# A three-helix minibinder against the Rho-GAP domain of mouse Rho GTPase-activating protein 40

A tryptophan, the last residue of the target chain, sits beside a largely helical surface of leucines and polar side chains. This is the site considered here, on the Rho-GAP domain of mouse Rho GTPase-activating protein 40. Every structure and outcome below is computed, and none is measured.

Target sequence: VPLHSLLEADHRVFPSTQVPLLLQALLSCLEKRGLDTEGILRVPGSQARVKGLEQKLERDFYAGLVSWDKVHPNDASDLLKRFLRKLPVPLLTAEYLPAFASVPDIPDLKQRLQALHLLVLLLPEPNRNTLKALLEFLRKVAAQEQHNKMTLWNVSTVMVPSLFLPRGRPPKLTKGGKQLAEGAAEVVCMMVQYQDLLW

Starting binder, 80 residues: MEDIVKELKDLLEKIMKDFKKKSGDKPSDGGGSDSDSKYSEVMAVILKAIFKVFIKSKDEKKAKEFVKRLKRVDKFVDKQ

Here is the predicted structure of the unmutated complex.
Amino acid sequence: VPLHSLLEADHRVFPSTQVPLLLQALLSCLEKRGLDTEGILRVPGSQARVKGLEQKLERDFYAGLVSWDKVHPNDASDLLKRFLRKLPVPLLTAEYLPAFASVPDIPDLKQRLQALHLLVLLLPEPNRNTLKALLEFLRKVAAQEQHNKMTLWNVSTVMVPSLFLPRGRPPKLTKGGKQLAEGAAEVVCMMVQYQDLLW
Amino acid sequence: MEDIVKELKDLLEKIMKDFKKKSGDKPSDGGGSDSDSKYSEVMAVILKAIFKVFIKSKDEKKAKEFVKRLKRVDKFVDKQ
């Protein structure tokens, strides 16, 4: 379901929301109960539980019948990643993904930040707002490294498939695939670090 | 709309001048630096997109917000 369609459905309940309500619920669950979970975002949840939760969310989310208190943090983490991968157009958009991945090749930090800020501004407003909400959460995970054992680099790396490769591999993933993934992780890391500037 | 397009153009020209300055005096050794080539590719994509989305669309509200946020990044760079 496209991001704008998710927001249209949400507006029937909360007319002014700028970030999908499902994503907000997932992030809230993770912020309340997942920030000190060892390996959060990296350790997979139960595939059976996650599948059942997806079906329940499709049926019951707007009725308010989903109890987030009973959702395991690793399952909520998998649901977050699935949410991002299920977007028919990637959050960062297919048009700009190669440019996002190339930002780390610019040697000067200020120039990297200028380029990154322009790319963020080019994102449609729903994408830009949704990305900010995600980055705020990722910063909180990294801030709790002492408890969850996830460095900012670990957090950035684990999110790359969900942000850069949501439906499959780029057609040109060859020998450079590891370099492209490392560049993508650096971009996520920069966006988390500099979000107050970029937004 | 004509005023905001001019302001956007002026800001983009300032950013391009500052960027050329900080990349040093253009590497004259030709294609020896892959980082400079990648930078040019990224900026070409960005500038084309800015032209398409904000200048051709004539959406003044989006252009005003873009200029506002671009000025914020420009101020940060000037401070550093």
């Amino acid at each position: 379901v496209p991001l704008h369609s998710l927001l249209e459905a949400d507006h029937r309940v909360f007319p002014s929301t700028q970030v999908p309500l499902l994503l907000q619920a997932l992030l809230s669950c993770l912020e309340k109960r997942g920030l000190d979970t060892e390996g959060i975002l990296r350790v997979p949840g139960s595939q059976a539980r996650v599948k059942g939760l997806e079906q329940k969310l499709e049926r019951d989310f707007y009725a308010g019948l989903v109890s987030w208190d009973k959702v395991h943090p690793n399952d909520a983490s998998d649901l977050l990643k699935r949410f991002l991968r299920k977007l028919p157009v990637p959050l960062l958009t297919a048009e700009y993904l190669p440019a996002f991945a190339s930002v780390p090749d610019i040697p000067d930090l200020k120039q990297r930040l200028q380029a990154l800020h322009l790319l963020v501004l080019l994102l449609p407003e729903p994408n830009r707002n949704t990305l900010k909400a995600l980055l705020e959460f990722l910063r909180k995970v990294a801030a709790q490294e002492q408890h969850n054992k996830m460095t900012l680099w670990n957090v950035s790396t684990v999110m790359v498939p969900s942000l850069f490769l949501p439906r499959g591999r780029p057609p040109k993933l060859t020998k450079g695939g590891k370099q492209l993934a490392e560049g993508a992780a650096e971009v996520v890391c920069m966006m988390v670090q500099y979000q107050d500037l970029l937004w | 709309m004509e005023d905001i397009v001019k302001e956007l153009k002026d800001l983009l020209e300032k950013i391009m001048k500052d960027f050329k300055k900080k990349s040093g005096d253009k590497p004259s050794d030709g294609g020896g630096s892959d980082s400079d080539s990648k930078y040019s590719e990224v900026m070409a994509v960005i500038l084309k997109a800015i032209f398409k989305v904000f200048i051709k669309s004539k959406d003044e509200k989006k252009a005003k917000e873009f200029v506002k946020r671009l000025k914020r990044v420009d101020k940060f760079v000037d401070k550093q």

Substitutions always refer to the binder, and each variant is built on and compared with the best design so far.

## The rim and core of the site

What does R69→N do in helix 3?

Prediction: The calculation is indifferent, so the starting design stays. The arginine lies against the target's L121 and W199, while the shorter asparagine reaches only L121. Touching the tryptophan from here appears dispensable.

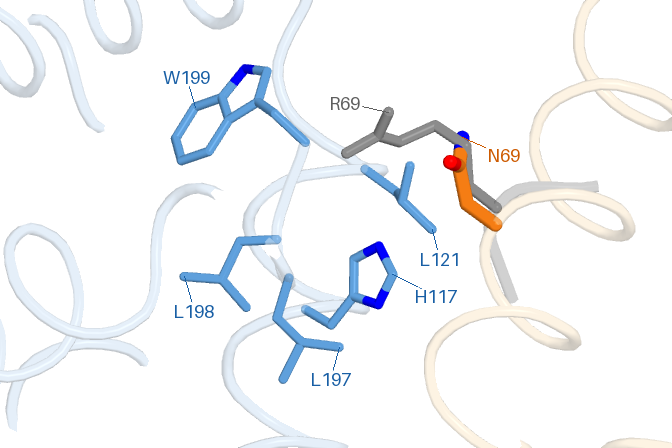
R69→N near target L121 and W199, with the old side chain gray, the new one orange and target residues blue. Only one of the repeated predictions is pictured each time, with dashes for its possible hydrogen bonds; some don't hold up in repeat predictions, and the text doesn't count them.

How does K22→Y + F54→Y + Q80→W fare, spread across the binder?

Prediction: It is disfavored by the calculation and dropped. Beforehand, K22 sits near the like-charged target K110, Q80 hydrogen-bonds to that lysine through backbone, and F54 has no steady partner. The variant cannot be placed reliably, so the cause stays open.

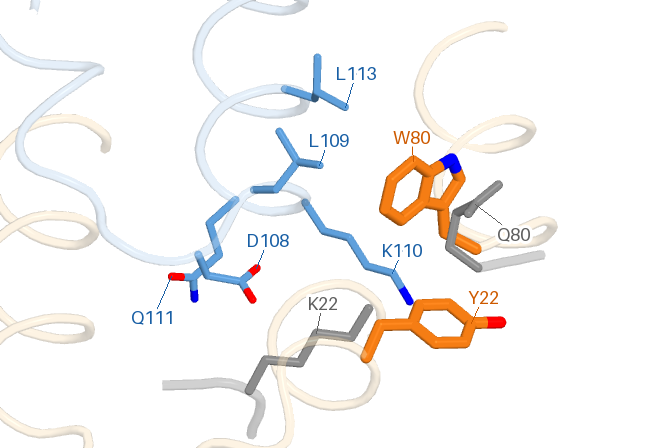
Q80→W and K22→Y near target D108, K110 and Q111.

What about F19→L + I46→Y + R72→I, one in each helix?

Prediction: The set is computed to be strongly unfavorable and is discarded. Originally F19 touches target Q111, I46 nestles among A115, L118 and L119, and R72 hydrogen-bonds to the backbone of D196 and W199. Tyrosine may be too bulky or polar for that hydrophobic patch, but the new pose is uncertain and no substitution is isolated.

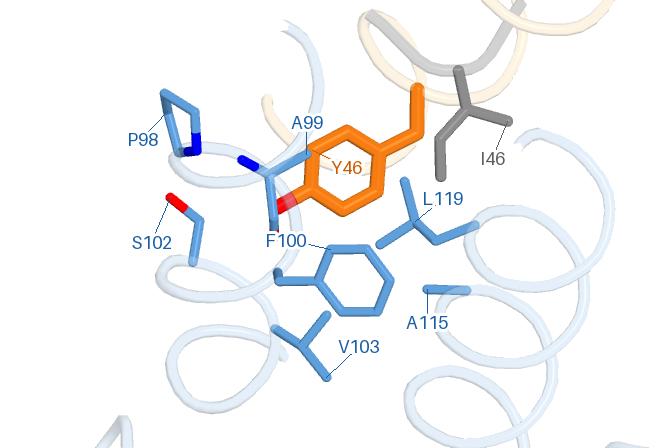
I46→Y near target S102, A115 and L119.

Does V73→I + V77→A matter in helix 3?

Prediction: The pair is computed to be neutral and is not kept. Position 73 holds target Q114 but releases H117, which binder R69 picks up. Position 77 loses its contacts with K110 and Q114 at little apparent cost.

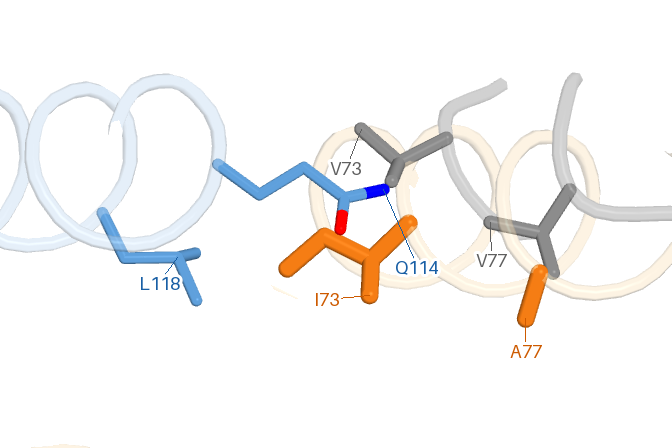
V73→I + V77→A near target Q114 and L118, with the old binder superimposed on the new pose.

## The face of helices 1 and 2

What follows from Y39→A in helix 2?

Prediction: It is favored by the calculation and carried forward. Alanine still touches target I106. Binder K22 gains a salt bridge to D108, M43 meets A115 and I50 meets L118, while contacts with P107 and Y96 lapse. Removing the ring may let the helix settle better against the hydrophobic patch.

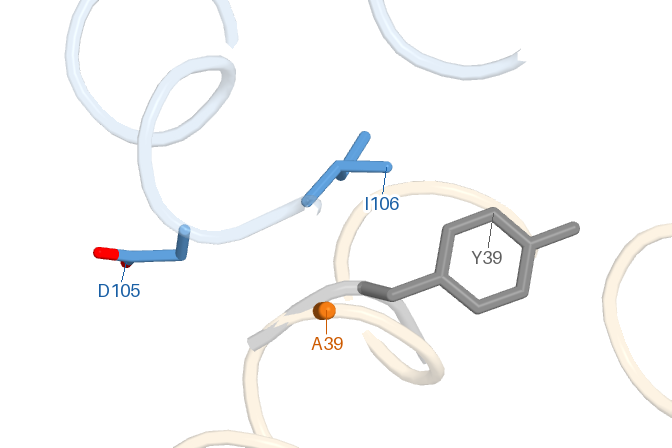
Y39→A beside target D105 and I106.

What comes of L12→M in helix 1?

Prediction: The calculation has no real preference, and leucine stays. Neither hydrophobic side chain has a steady target partner in this comparison, which fits the lack of effect.

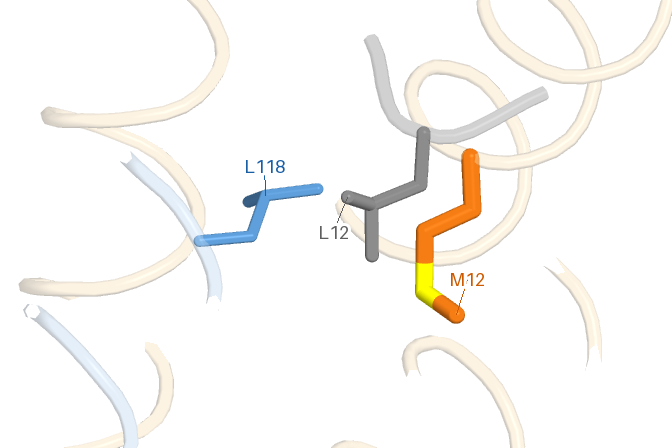
L12→M near target L118.

How is A49→K received in helix 2?

Prediction: It is neither favored nor disfavored, and alanine remains. Lysine keeps the contact with target L122, adds Y96 and forms a salt bridge with E95. An exposed ion pair may barely repay the cost of restraining a flexible side chain.

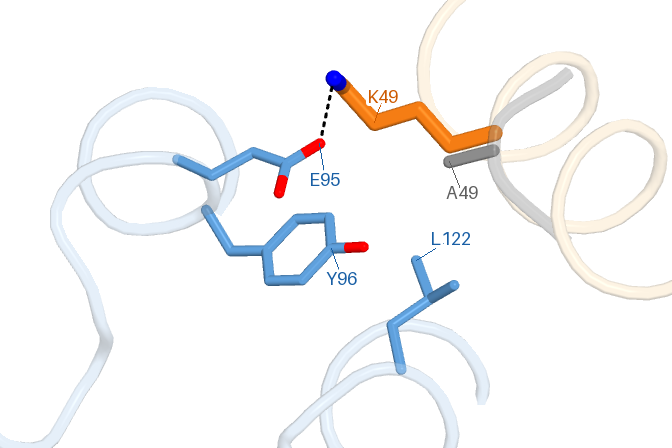
A49→K beside target E95, Y96 and L122.

Where does F19→T + V42→T + I50→L lead, in helices 1 and 2?

Prediction: The computed result is about level, so none is retained. Position 19 keeps target Q111 but loses I106, and position 42 goes from resting on S102 to grazing it, A99 and I106. Position 50 keeps L122 and gives up L118, which binder L47 takes over, perhaps in compensation.

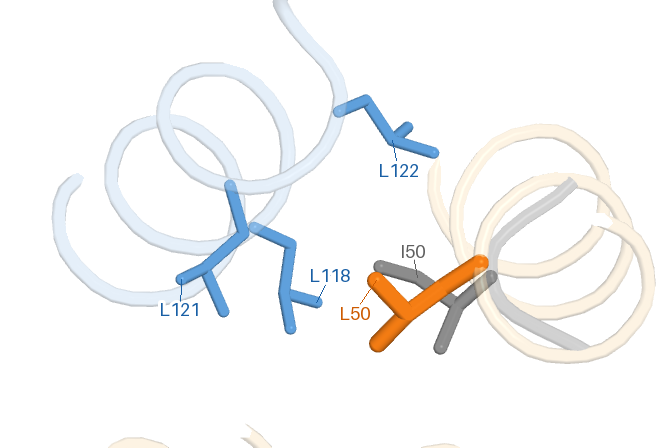
I50→L beside target L118, L121 and L122.

And K22→E + A49→V, in the same helices?

Prediction: The calculation strongly disfavors the pair, which is set aside. K22 pairs with target D108 and A49 touches L122 beforehand, but no dependable pose emerges afterward. Glutamate would face a like charge, and branched valine suits a helix less well than alanine or lysine. Either could contribute.

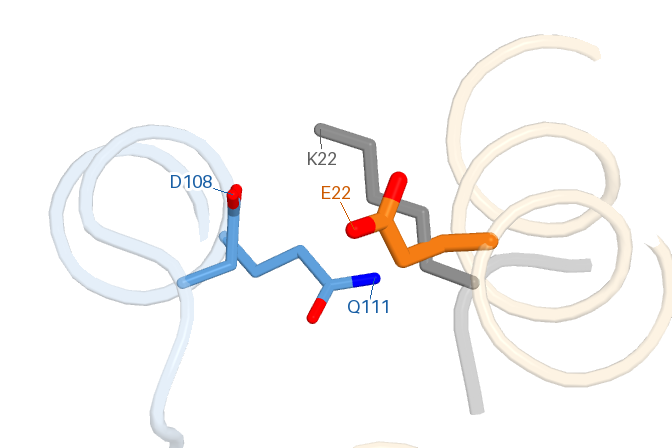
K22→E near target D108 and Q111.

## The face of helix 3

What is the effect of L70→M + R72→K + F76→Q?

Prediction: The computed change is negligible, and the best design so far stands. Position 70 trades target L121 for H117 and L118, position 72 loses its faint touch on the target's tail, and position 76 keeps L197 but loses L113. This edge seems tolerant.

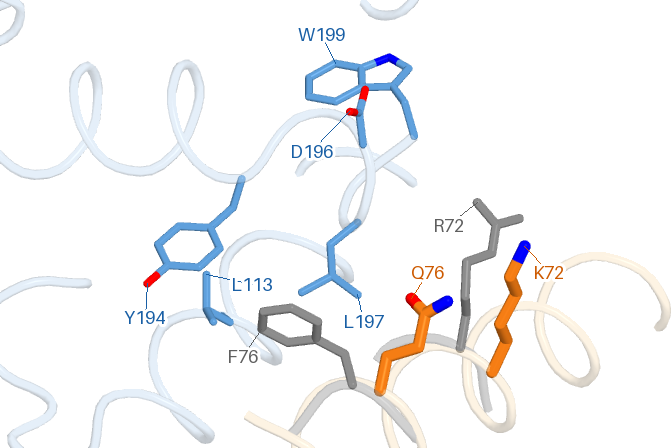
F76→Q and R72→K near target L113, L197 and W199.

How does R69→N + D74→N + D78→S turn out?

Prediction: The trio is computed to be favorable and is adopted. Position 69 stays on target L121 and sheds a positive charge near R128. N74 brushes Q114, which the aspartate did not steadily touch, and position 78 has no steady partner either way. Reduced repulsion could help, but R69→N alone was neutral earlier, so the credit stays with the set.

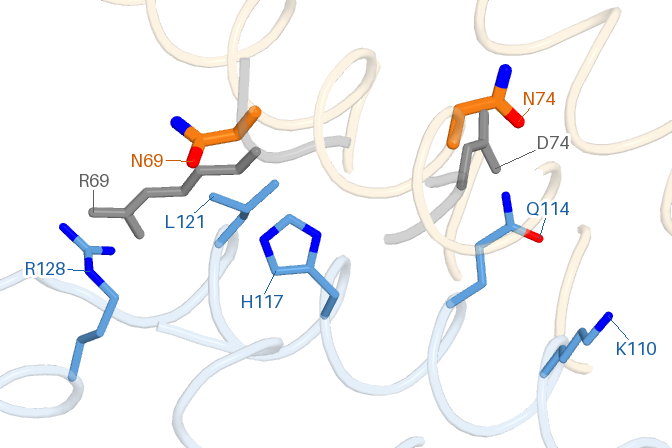
R69→N and D74→N near target Q114, L121 and R128.

## The leucine patch and its borders

What happens with V53→K in helix 2 + V73→I in helix 3?

Prediction: The calculation favors the pair, and both are kept. Like valine, lysine rests on target L122, but it also hydrogen-bonds to the backbone of L121, L122 and L123. Carbonyls at a helix end suit a positive group, which may offset the nearby R128. I73 adds L197 to its contacts with Q114 and H117, and neither substitution is tested alone.

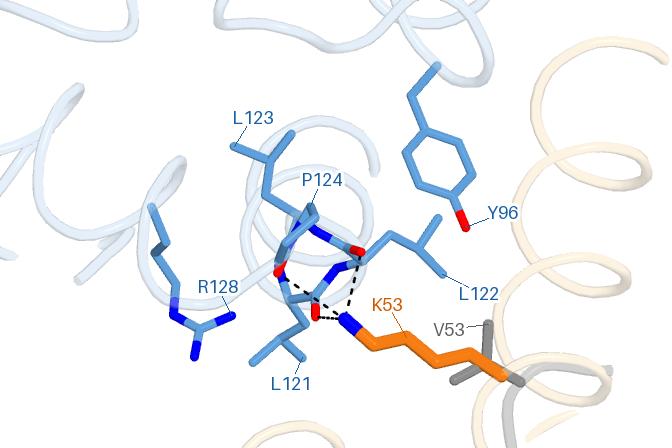
V53→K beside target L121, L122, L123 and R128.

What does M43→F in helix 2 + F66→A in helix 3 bring?

Prediction: This exchange is computed to be favorable and joins the best design so far. Position 43 keeps target A115 and swaps Q114 and L118 for I106 and Q111. Position 66, formerly against L121, now only skims it and H117. Binder I15 reaches Q114, V42 reaches I106 and K53 hydrogen-bonds to Y96. Redistributing bulk may improve the fit, though the separate effects are unknown.

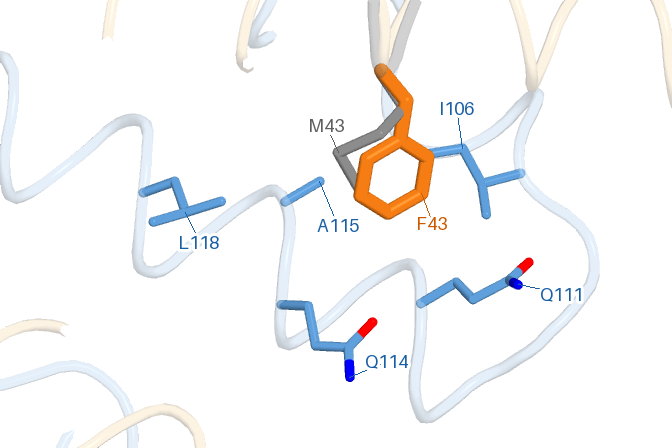
M43→F among target I106, Q111, Q114, A115 and L118.

How does I46→M + I50→V compare, within helix 2?

Prediction: The calculation finds little difference, so both isoleucines stay. Position 46 retains target A115, L118 and L119, and position 50 retains L118 and L122. Similar hydrophobic side chains seem able to cover the same patch.

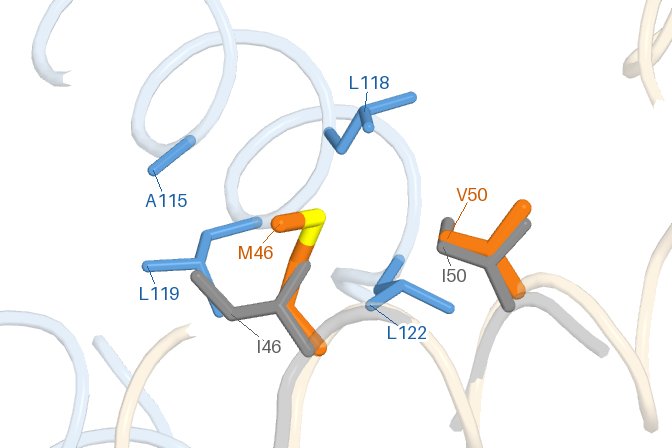
I46→M + I50→V against target A115, L118, L119 and L122.

What does F19→S do in helix 1?

Prediction: Serine is favored by the calculation and retained. Phenylalanine leans on target Q111, whereas serine hardly reaches it, and binder F43 loses I106. These contacts do not explain the gain. Possibly the ring is crowded now that F43 also meets Q111.

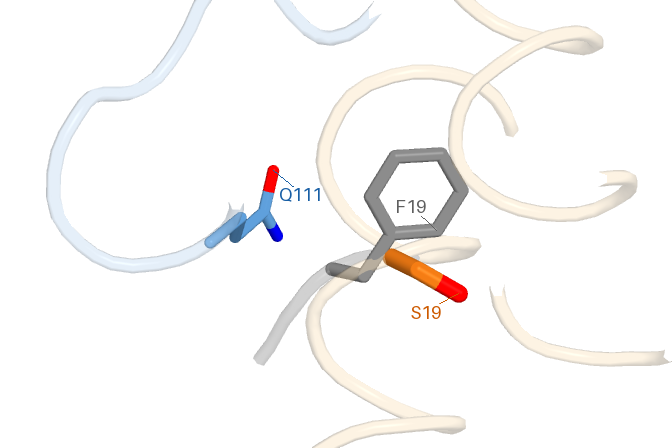
F19→S beside target Q111.

What is the outcome of I46→M in helix 2 + E65→V + N69→Q in helix 3?

Prediction: The combination is computed to be strongly unfavorable and is dropped. Position 46 keeps target A115 but loses L118 and L119. Position 65 still touches L121 but forfeits its salt bridge with R128. Position 69 stays on H117 and adds hydrogen bonds to the backbone of D196 and L197, while helix 2 loses D105, S102 and Y96. Since I46→M was tolerated earlier, the lost salt bridge or a shifted pose is a likelier cause than methionine itself.

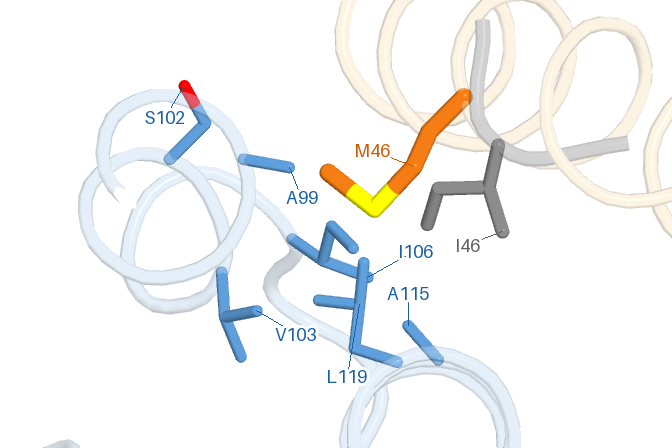
I46→M near target S102, A115 and L119, with the old binder superimposed on the new pose.

## The whole interface

The best design overall carries F19→S + Y39→A + M43→F + V53→K + F66→A + R69→N + V73→I + D74→N + D78→S. The calculation strongly favors it over the start and is confident in its interface.

Final sequence: MEDIVKELKDLLEKIMKDSKKKSGDKPSDGGGSDSDSKASEVFAVILKAIFKKFIKSKDEKKAKEAVKNLKRINKFVSKQ

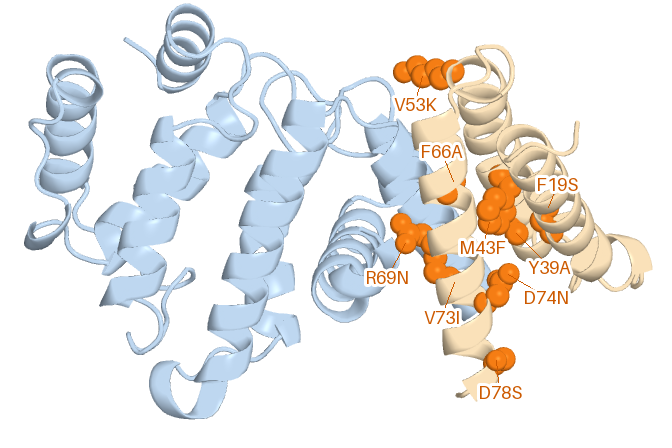
The final complex, with the target pale blue, the binder pale orange and side chains that differ from the start as orange spheres.

The predictions favor a hydrophobic center, with binder F43, I46, I50, F54 and L70 covering target A115, L118, L119, L121 and L122. Binder I73 and F76 extend this cover toward L113, though position 76 appears tolerant. Small side chains are preferred at binder positions 39 and 19, and alanine is accepted at 66 alongside F43.

Around that center, the modelled interface matches charges: binder K22 with target D108, K62 with E125 and E65 with R128. Polar K53 and N74 hydrogen-bond to target Y96 and Q114, and neutral N69 lies against H117.

The calculations argue for caution with tyrosine at 46, replacing the lysine at 22 and removing the acid at 65, although each was tried only alongside other substitutions. An extra salt bridge or hydrogen bond does not guarantee stronger predicted binding, and losing the packing on the central leucines is best avoided.